# Substitutions in a minibinder against a DUF1643 protein

Our target was a DUF1643 domain-containing protein from Acholeplasmataceae.

Target sequence: MINMNSLSKWIYIKENDNAARYVLGVQGKSPLIFFGVNPSTAEPNKLDNTVKNVVKLARKQNNDSWIMLNIYPQRDTNPNGMHFNSNDQYYQRNIREIENILKSNQSSVLIAGWGNLIEKRNYLSEALKEIYLLSVKYNCTWMCLDQNKSGHPKHPLYVSIDNSSLKEFDIKQQYKL

Starting binder: MKLTPHQQKIFYMFKAFYEENKEAIKDLQELVIVFRDKYKKIDSEDLEIVYQAFLRYLAEQAQ

A model of the two together, with the target as the first chain:
């Protein structure tokens, strides 16, 4: 299917070996910026269902574009395959690419949607702290679709976008940042 | 991962749904969305936990 603007420019930043994806999105003036735990298979012109739900949310919120970011950039459809210890190059580049996006989109609303998987590896909480500090640096605010009983923000795969609305997410209090 | 009794029930519901639909729906993310929409009363966090457990189960079956 042709997206709403066939002349739209993709934003796609990844490792050459395709084992990591840092940024996937479409250029626009007011992107919906979404954070998952780690990327799966999505790439330009071949979106997975998680990213399709992010696009649907962006349309519902009247954003003209969207940007998918992740706490950790390793592609994996099964989170059990996530590195036990972080790859430092992937980790550091992911943080730099997130900063570039936030610097270009200051005072934006950031949507948290990483689910309980944020607890899967110790380096995810470390990355989250750094991402939070970047969000403060660039005056961004956090929202989510809803929170699990654990307090973690729900992942879009498990929530009906049509029947959901964004709510404020107190990321600082949730993670004692 | 240890599922609660309630989650165990949902796991077997999802497994049965998978067996019924795996020829028509090859994408597991699509399958979980269809399942969620059919069984709207299932708690989304329970579904998240169950789906992750199901992915582990499938990986073990492939060995």
């Amino acid at each position: 299917m042709i997206n709403m603007n066939s002349l739209s420019k993709w934003i796609y930043i990844k490792e050459n070996d395709n084992a990591a994806r840092y940024v996937l999105g479409v250029q626009g003036k007011s992107p919906l910026i979404f954070f998952g735990v780690n990327p799966s298979t999505a790439e330009p012109n071949k979106l997975d269902n998680t990213v399709k739900n992010v696009v649907k949310l962006a349309r519902k919120q009247n954003n003209d574009s969207w940007i998918m970011l992740n706490i950790y950039p390793q592609r994996d459809t099964n989170p059990n395959g996530m590195h036990f210890n972080s790859n430092d190059q992937y980790y550091q580049r992911n943080i730099r690419e997130i900063e570039n996006i936030l610097k270009s989109n200051q005072s934006s609303v950031l949507i948290a949607g990483w689910g309980n998987l944020i607890e899967k590896r110790n380096y995810l909480s470390e990355a989250l702290k750094e991402i939070y500090l970047l969000s403060v640096k660039y005056n961004c605010t956090w929202m989510c679709l809803d929170q699990n009983k654990s307090g973690h923000p729900k992942h879009p795969l498990y929530v009906s976008i049509d029947n959901s609305s964004l709510k404020e997410f107190d990321i600082k209090q949730q993670y004692k940042l | 991962m240890k599922l609660t009794p309630h989650q165990q029930k949902i796991f077997y519901m999802f497994k049965a749904f998978y067996e019924e639909n795996k020829e028509a729906i090859k994408d597991l993310q699509e399958l979980v969305i269809v399942f969620r929409d059919k069984y709207k009363k299932i708690d989304s966090e329970d579904l998240e936990i169950v789906y992750q457990a199901f992915l582990r189960y499938l990986a073990e079956q492939a060995q």

Every structure and outcome here came from prediction rather than experiment.

## I33→L

We began in the binder's second helix, where I33 rested against target N49 and L157. The I33→L variant was predicted to bind less avidly than the starting design. It could not be placed reliably on the target. Leucine is just as hydrophobic, so shape may have mattered.

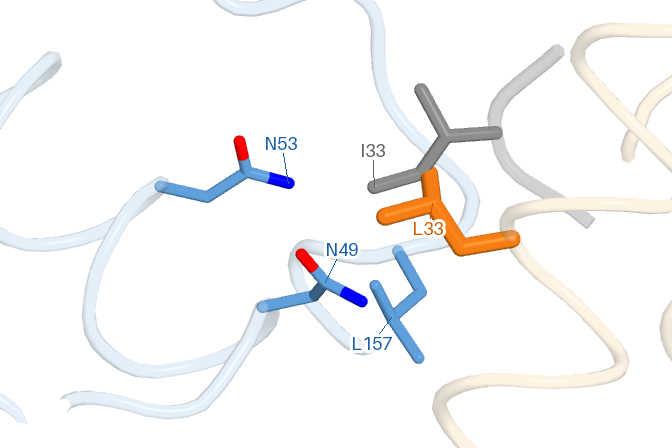
I33→L, with the old side chain gray, the new one orange, and target N49, N53 and L157 blue. The close-ups each come from a single predicted structure, whose polar contacts are dashed; the description keeps to bonds found in a majority of the models.

## E48→Q

In helix 3, binder E48 hydrogen-bonded to the target's N148 and N116 backbone, and touched its Y158. The predicted effect of E48→Q on affinity was detrimental. No dependable complex emerged, but those bonds may have preferred a carboxylate to an amide.

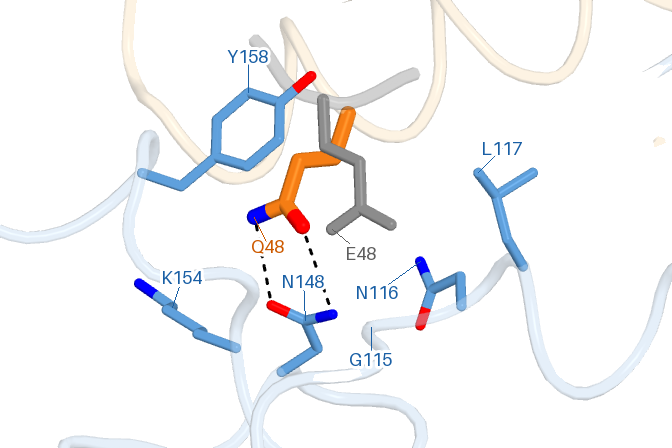
E48→Q beside target N116, N148 and Y158.

## L47→F

Next door, binder L47 leaned on target Y158. Against the starting design, L47→F came out weaker in the prediction. Its placement was uncertain; perhaps the larger ring crowded the tyrosine.

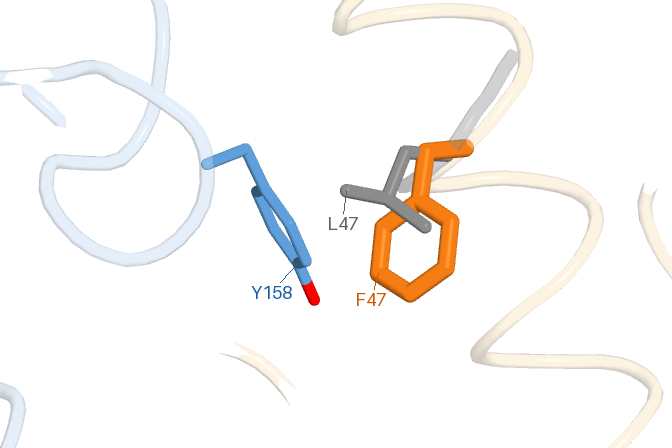
L47→F, overlaid on the earlier pose, beside target Y158.

## D27→L and R36→Y

This variant changed two binder residues. D27, in a loop, hydrogen-bonded to target N49. R36, in helix 2, bonded to the backbone of target L157 and V159 and lay against Y158 and V159. The pair was expected to bind less avidly than the start, with no clear binding arrangement. Lost hydrogen bonds were a plausible cause, though neither substitution could be blamed alone.

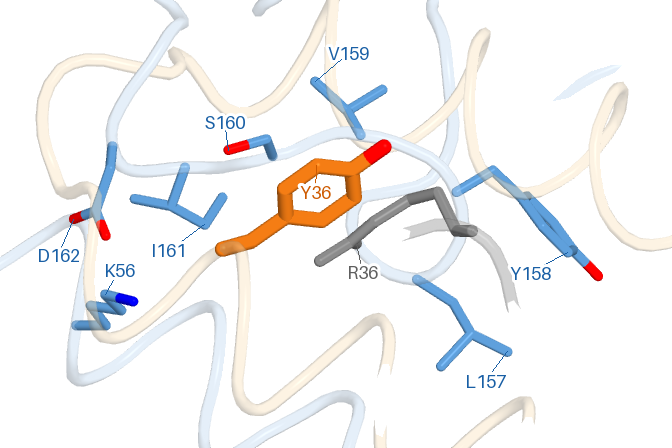
R36→Y, overlaid on the earlier pose, near target L157, Y158 and V159.

## I33→M

What about methionine for binder I33, against target N49 and L157? The computed effect on affinity was beneficial, and I33→M became the best design so far. M33 kept both partners, while binder R56 gained packing against target N80 and binder V32 lost it against target L157. The contacts alone did not explain the gain, though a flexible, unbranched chain may have fitted better.

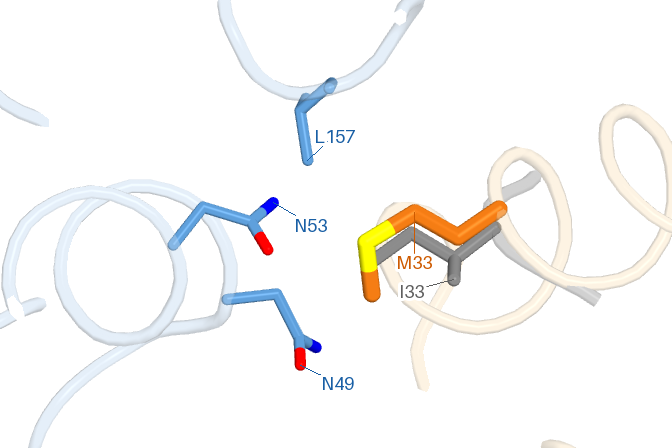
I33→M beside target N49, N53 and L157.

## S44→Q

With M33 carried forward, we came to binder S44 in helix 3, which hydrogen-bonded to target K154 and touched Y158. Compared with the best design so far, S44→Q was modelled as far weaker. Its contacts were unresolved, but glutamine may have been too long for the space.

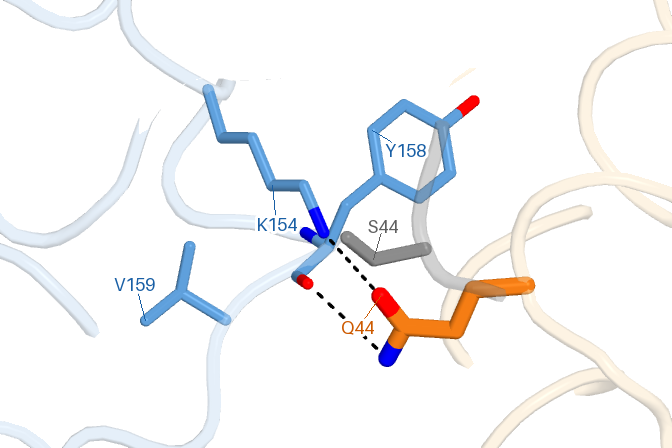
S44→Q near target K154, Y158 and V159.

## M33→R

Here arginine replaced binder M33, which lay against target N49 and L157. The variant was predicted to bind far less avidly than the best design so far. It found no convincing position, possibly because a charged group suited the leucine's nonpolar surface poorly.

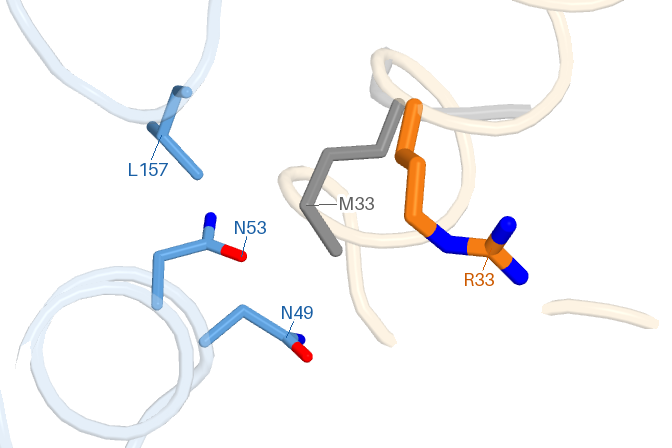
M33→R, overlaid on the earlier pose, with target N49, N53 and L157.

## M33→E

And the opposite charge, facing the same target N49 and L157? The expected effect of M33→E on affinity was strongly detrimental. Again there was no reliable complex. Losses with both charges suggested that this spot favored a nonpolar partner.

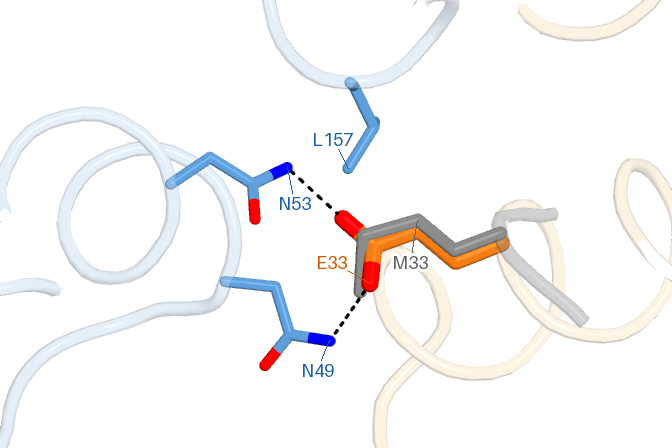
M33→E with target N49, N53 and L157.

## E45→P

Binder E45, in helix 3, hydrogen-bonded to the target's N116 and K149 backbone, and pressed against its N148 and K149. Relative to the best design so far, E45→P was computed to be much weaker. No trustworthy pose resulted. Proline cannot make those bonds, and it may also have disturbed the helix.

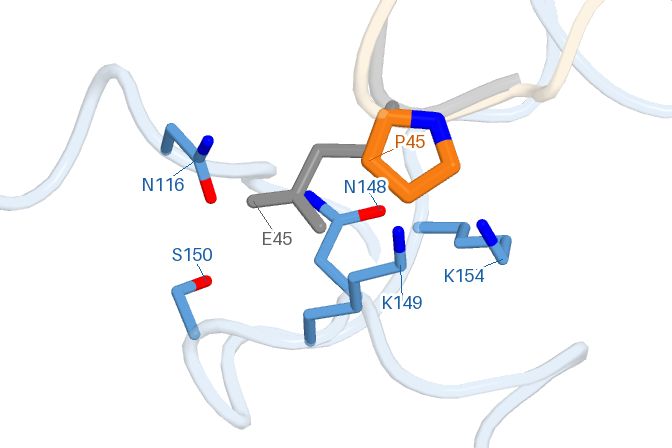
E45→P, overlaid on the earlier pose, near target N116, N148 and K149.

## S44→D

This substitution put an acid at binder S44, the neighbor of target K154 and Y158. The variant was predicted to bind much less avidly than the best design so far. You might have expected a salt bridge to the lysine, but the binder could not be confidently positioned. Like glutamine, aspartate may have fitted poorly where a small hydroxyl had sat.

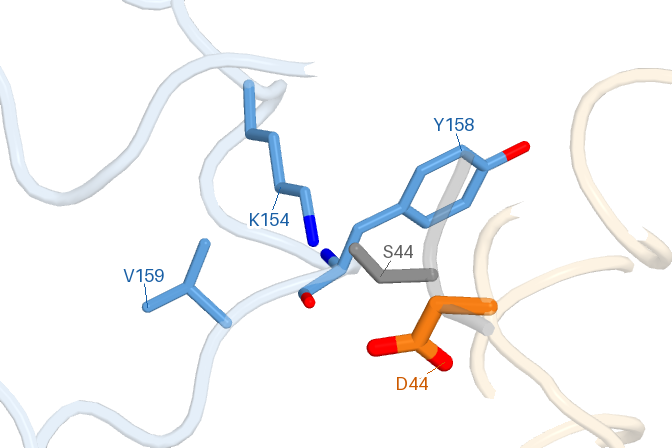
S44→D near target K154, Y158 and V159.

## R56→Q

Farther along helix 3, binder R56 touched target N80 and sat near the positive charge of target K120. The modelled effect of R56→Q on affinity was beneficial. Q56 still touched N80 and also hydrogen-bonded to it, and its neutral amide probably relieved repulsion from K120. The best design so far now carried M33 and Q56.

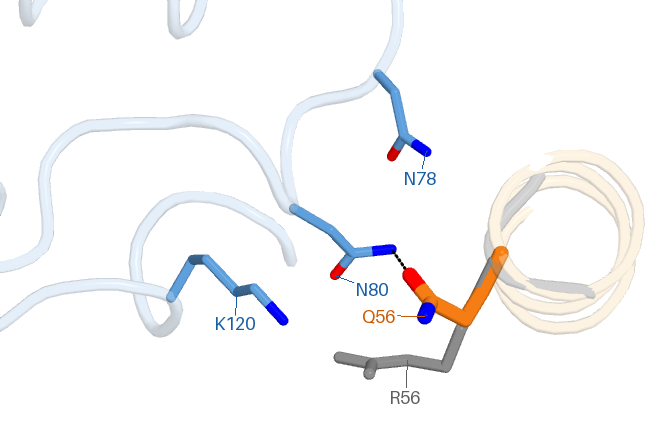
R56→Q with target N78, N80 and K120.

## M33→N

Back in helix 2, asparagine replaced binder M33 against target N49 and L157. Next to the best design so far, M33→N was weaker in the prediction. N33 kept N49 but lost L157, and binder D27 lost its bond to N49. Binder Q29 and V32 picked up target D48 and L157, respectively, apparently too little to offset a shorter, polar side chain.

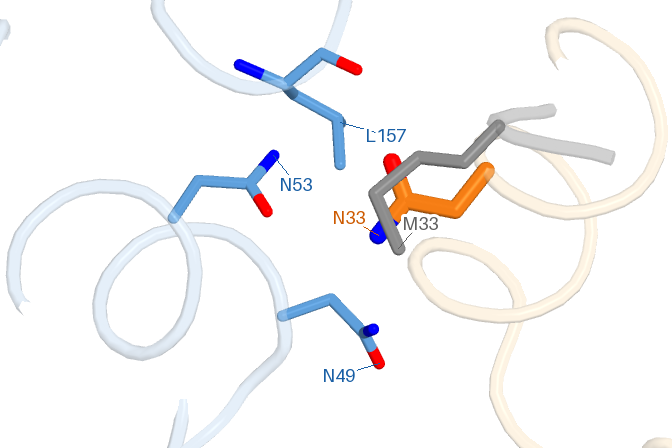
M33→N beside target N49, N53 and L157.

## E45→S

Serine then replaced binder E45, which had reached target N116, N148 and K149. This variant was expected to bind far less avidly than the best design so far. Its binding geometry stayed uncertain. Since serine and proline both fared badly, glutamate's reach and hydrogen bonds probably mattered.

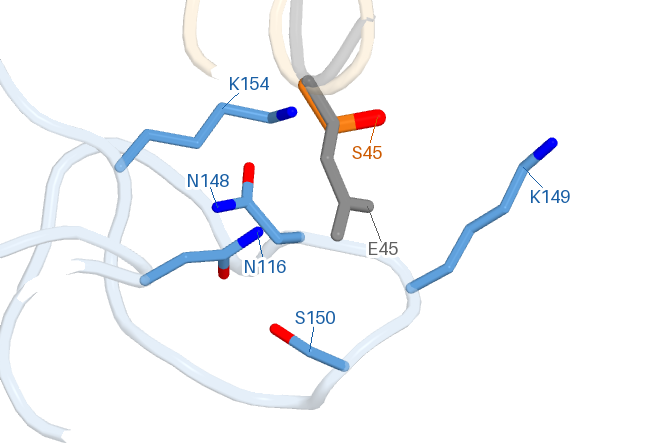
E45→S, overlaid on the earlier pose, near target N116, N148 and K149.

## R36→T

This time binder R36, hydrogen-bonded to the target backbone at L157 and V159, changed alone. The computed effect of R36→T on affinity was severely detrimental. T36 only grazed target Y158, although binder V32 regained target L157. Threonine was presumably too short to reach that backbone.

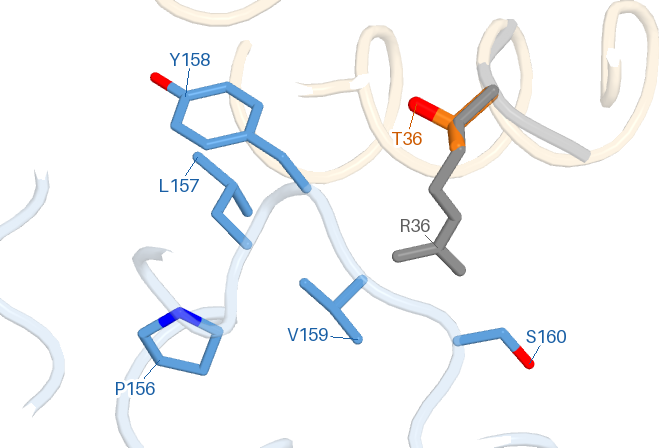
R36→T with target L157, Y158 and V159.

## E48→V

Binder E48 now nestled against target G115, N116 and Y158, still bonding to N148 and the N116 backbone. Set against the best design so far, E48→V was predicted to be far weaker. No credible arrangement emerged. Valine's short, nonpolar side chain cannot form those bonds, which likely contributed.

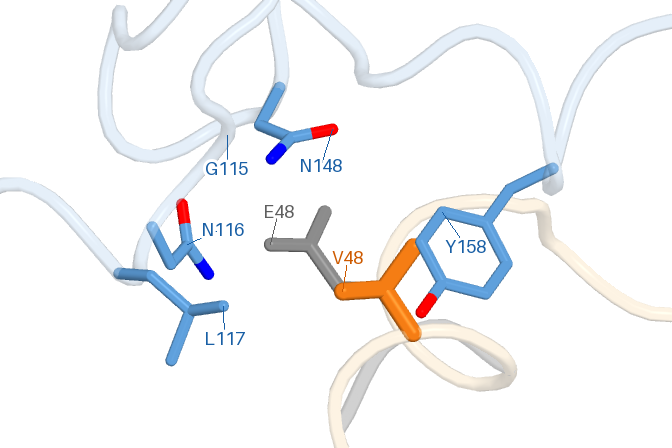
E48→V, overlaid on the earlier pose, among target G115, N116, N148 and Y158.

## Y12→E and Q29→N

Binder Y12, in helix 1, had no consistent target contact. Binder Q29, in helix 2, hydrogen-bonded to target T50 and the backbone of N49 and T50, and touched N49 and L157. With both substitutions, the variant was predicted to bind more avidly than the best design so far, and both were kept. E12 made no lasting contact either, while N29 retained only L157. The contacts did not explain the improvement, and neither substitution was tried alone.

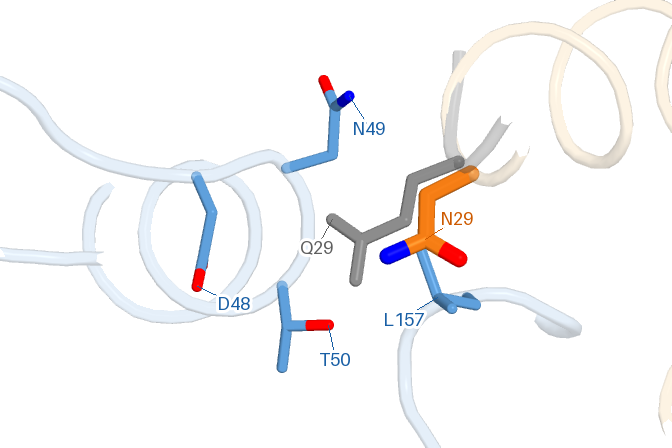
Q29→N near target D48, N49, T50 and L157.

## The overall best design

The best design combined Y12→E, Q29→N, I33→M and R56→Q. It had a confidently modelled interface and was predicted to bind far better than the start.

Final binder: MKLTPHQQKIFEMFKAFYEENKEAIKDLNELVMVFRDKYKKIDSEDLEIVYQAFLQYLAEQAQ

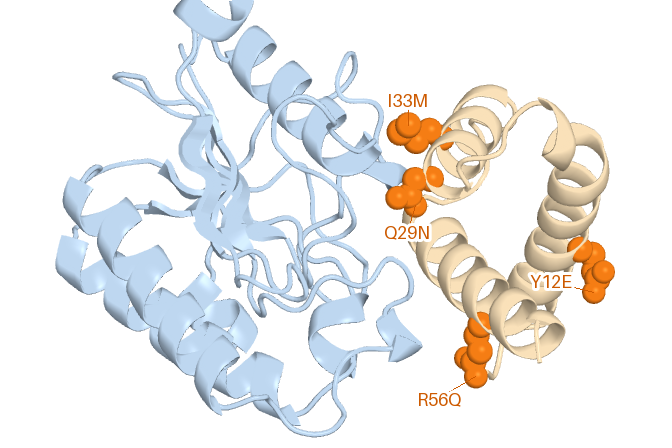
The final complex, with the target pale blue, the binder pale orange, and side chains differing from the start as orange spheres.

So what did this target want? The predictions favored two binder helices gathered around target L157 and Y158. On helix 2, they preferred flexible, nonpolar methionine at 33 and arginine at 36, reaching the target backbone. On helix 3, they favored small serine at 44, leucine over phenylalanine at 47, hydrogen-bonding glutamates at 45 and 48, and neutral glutamine at 56. Binder D27, N29, Y51 and Q52 also touched the target, but their individual worth was not isolated.

The predictions argued against charged or polar residues at 33, larger ones at 44 or 47, shorter ones at 36, 45 or 48, and a positive charge facing target K120.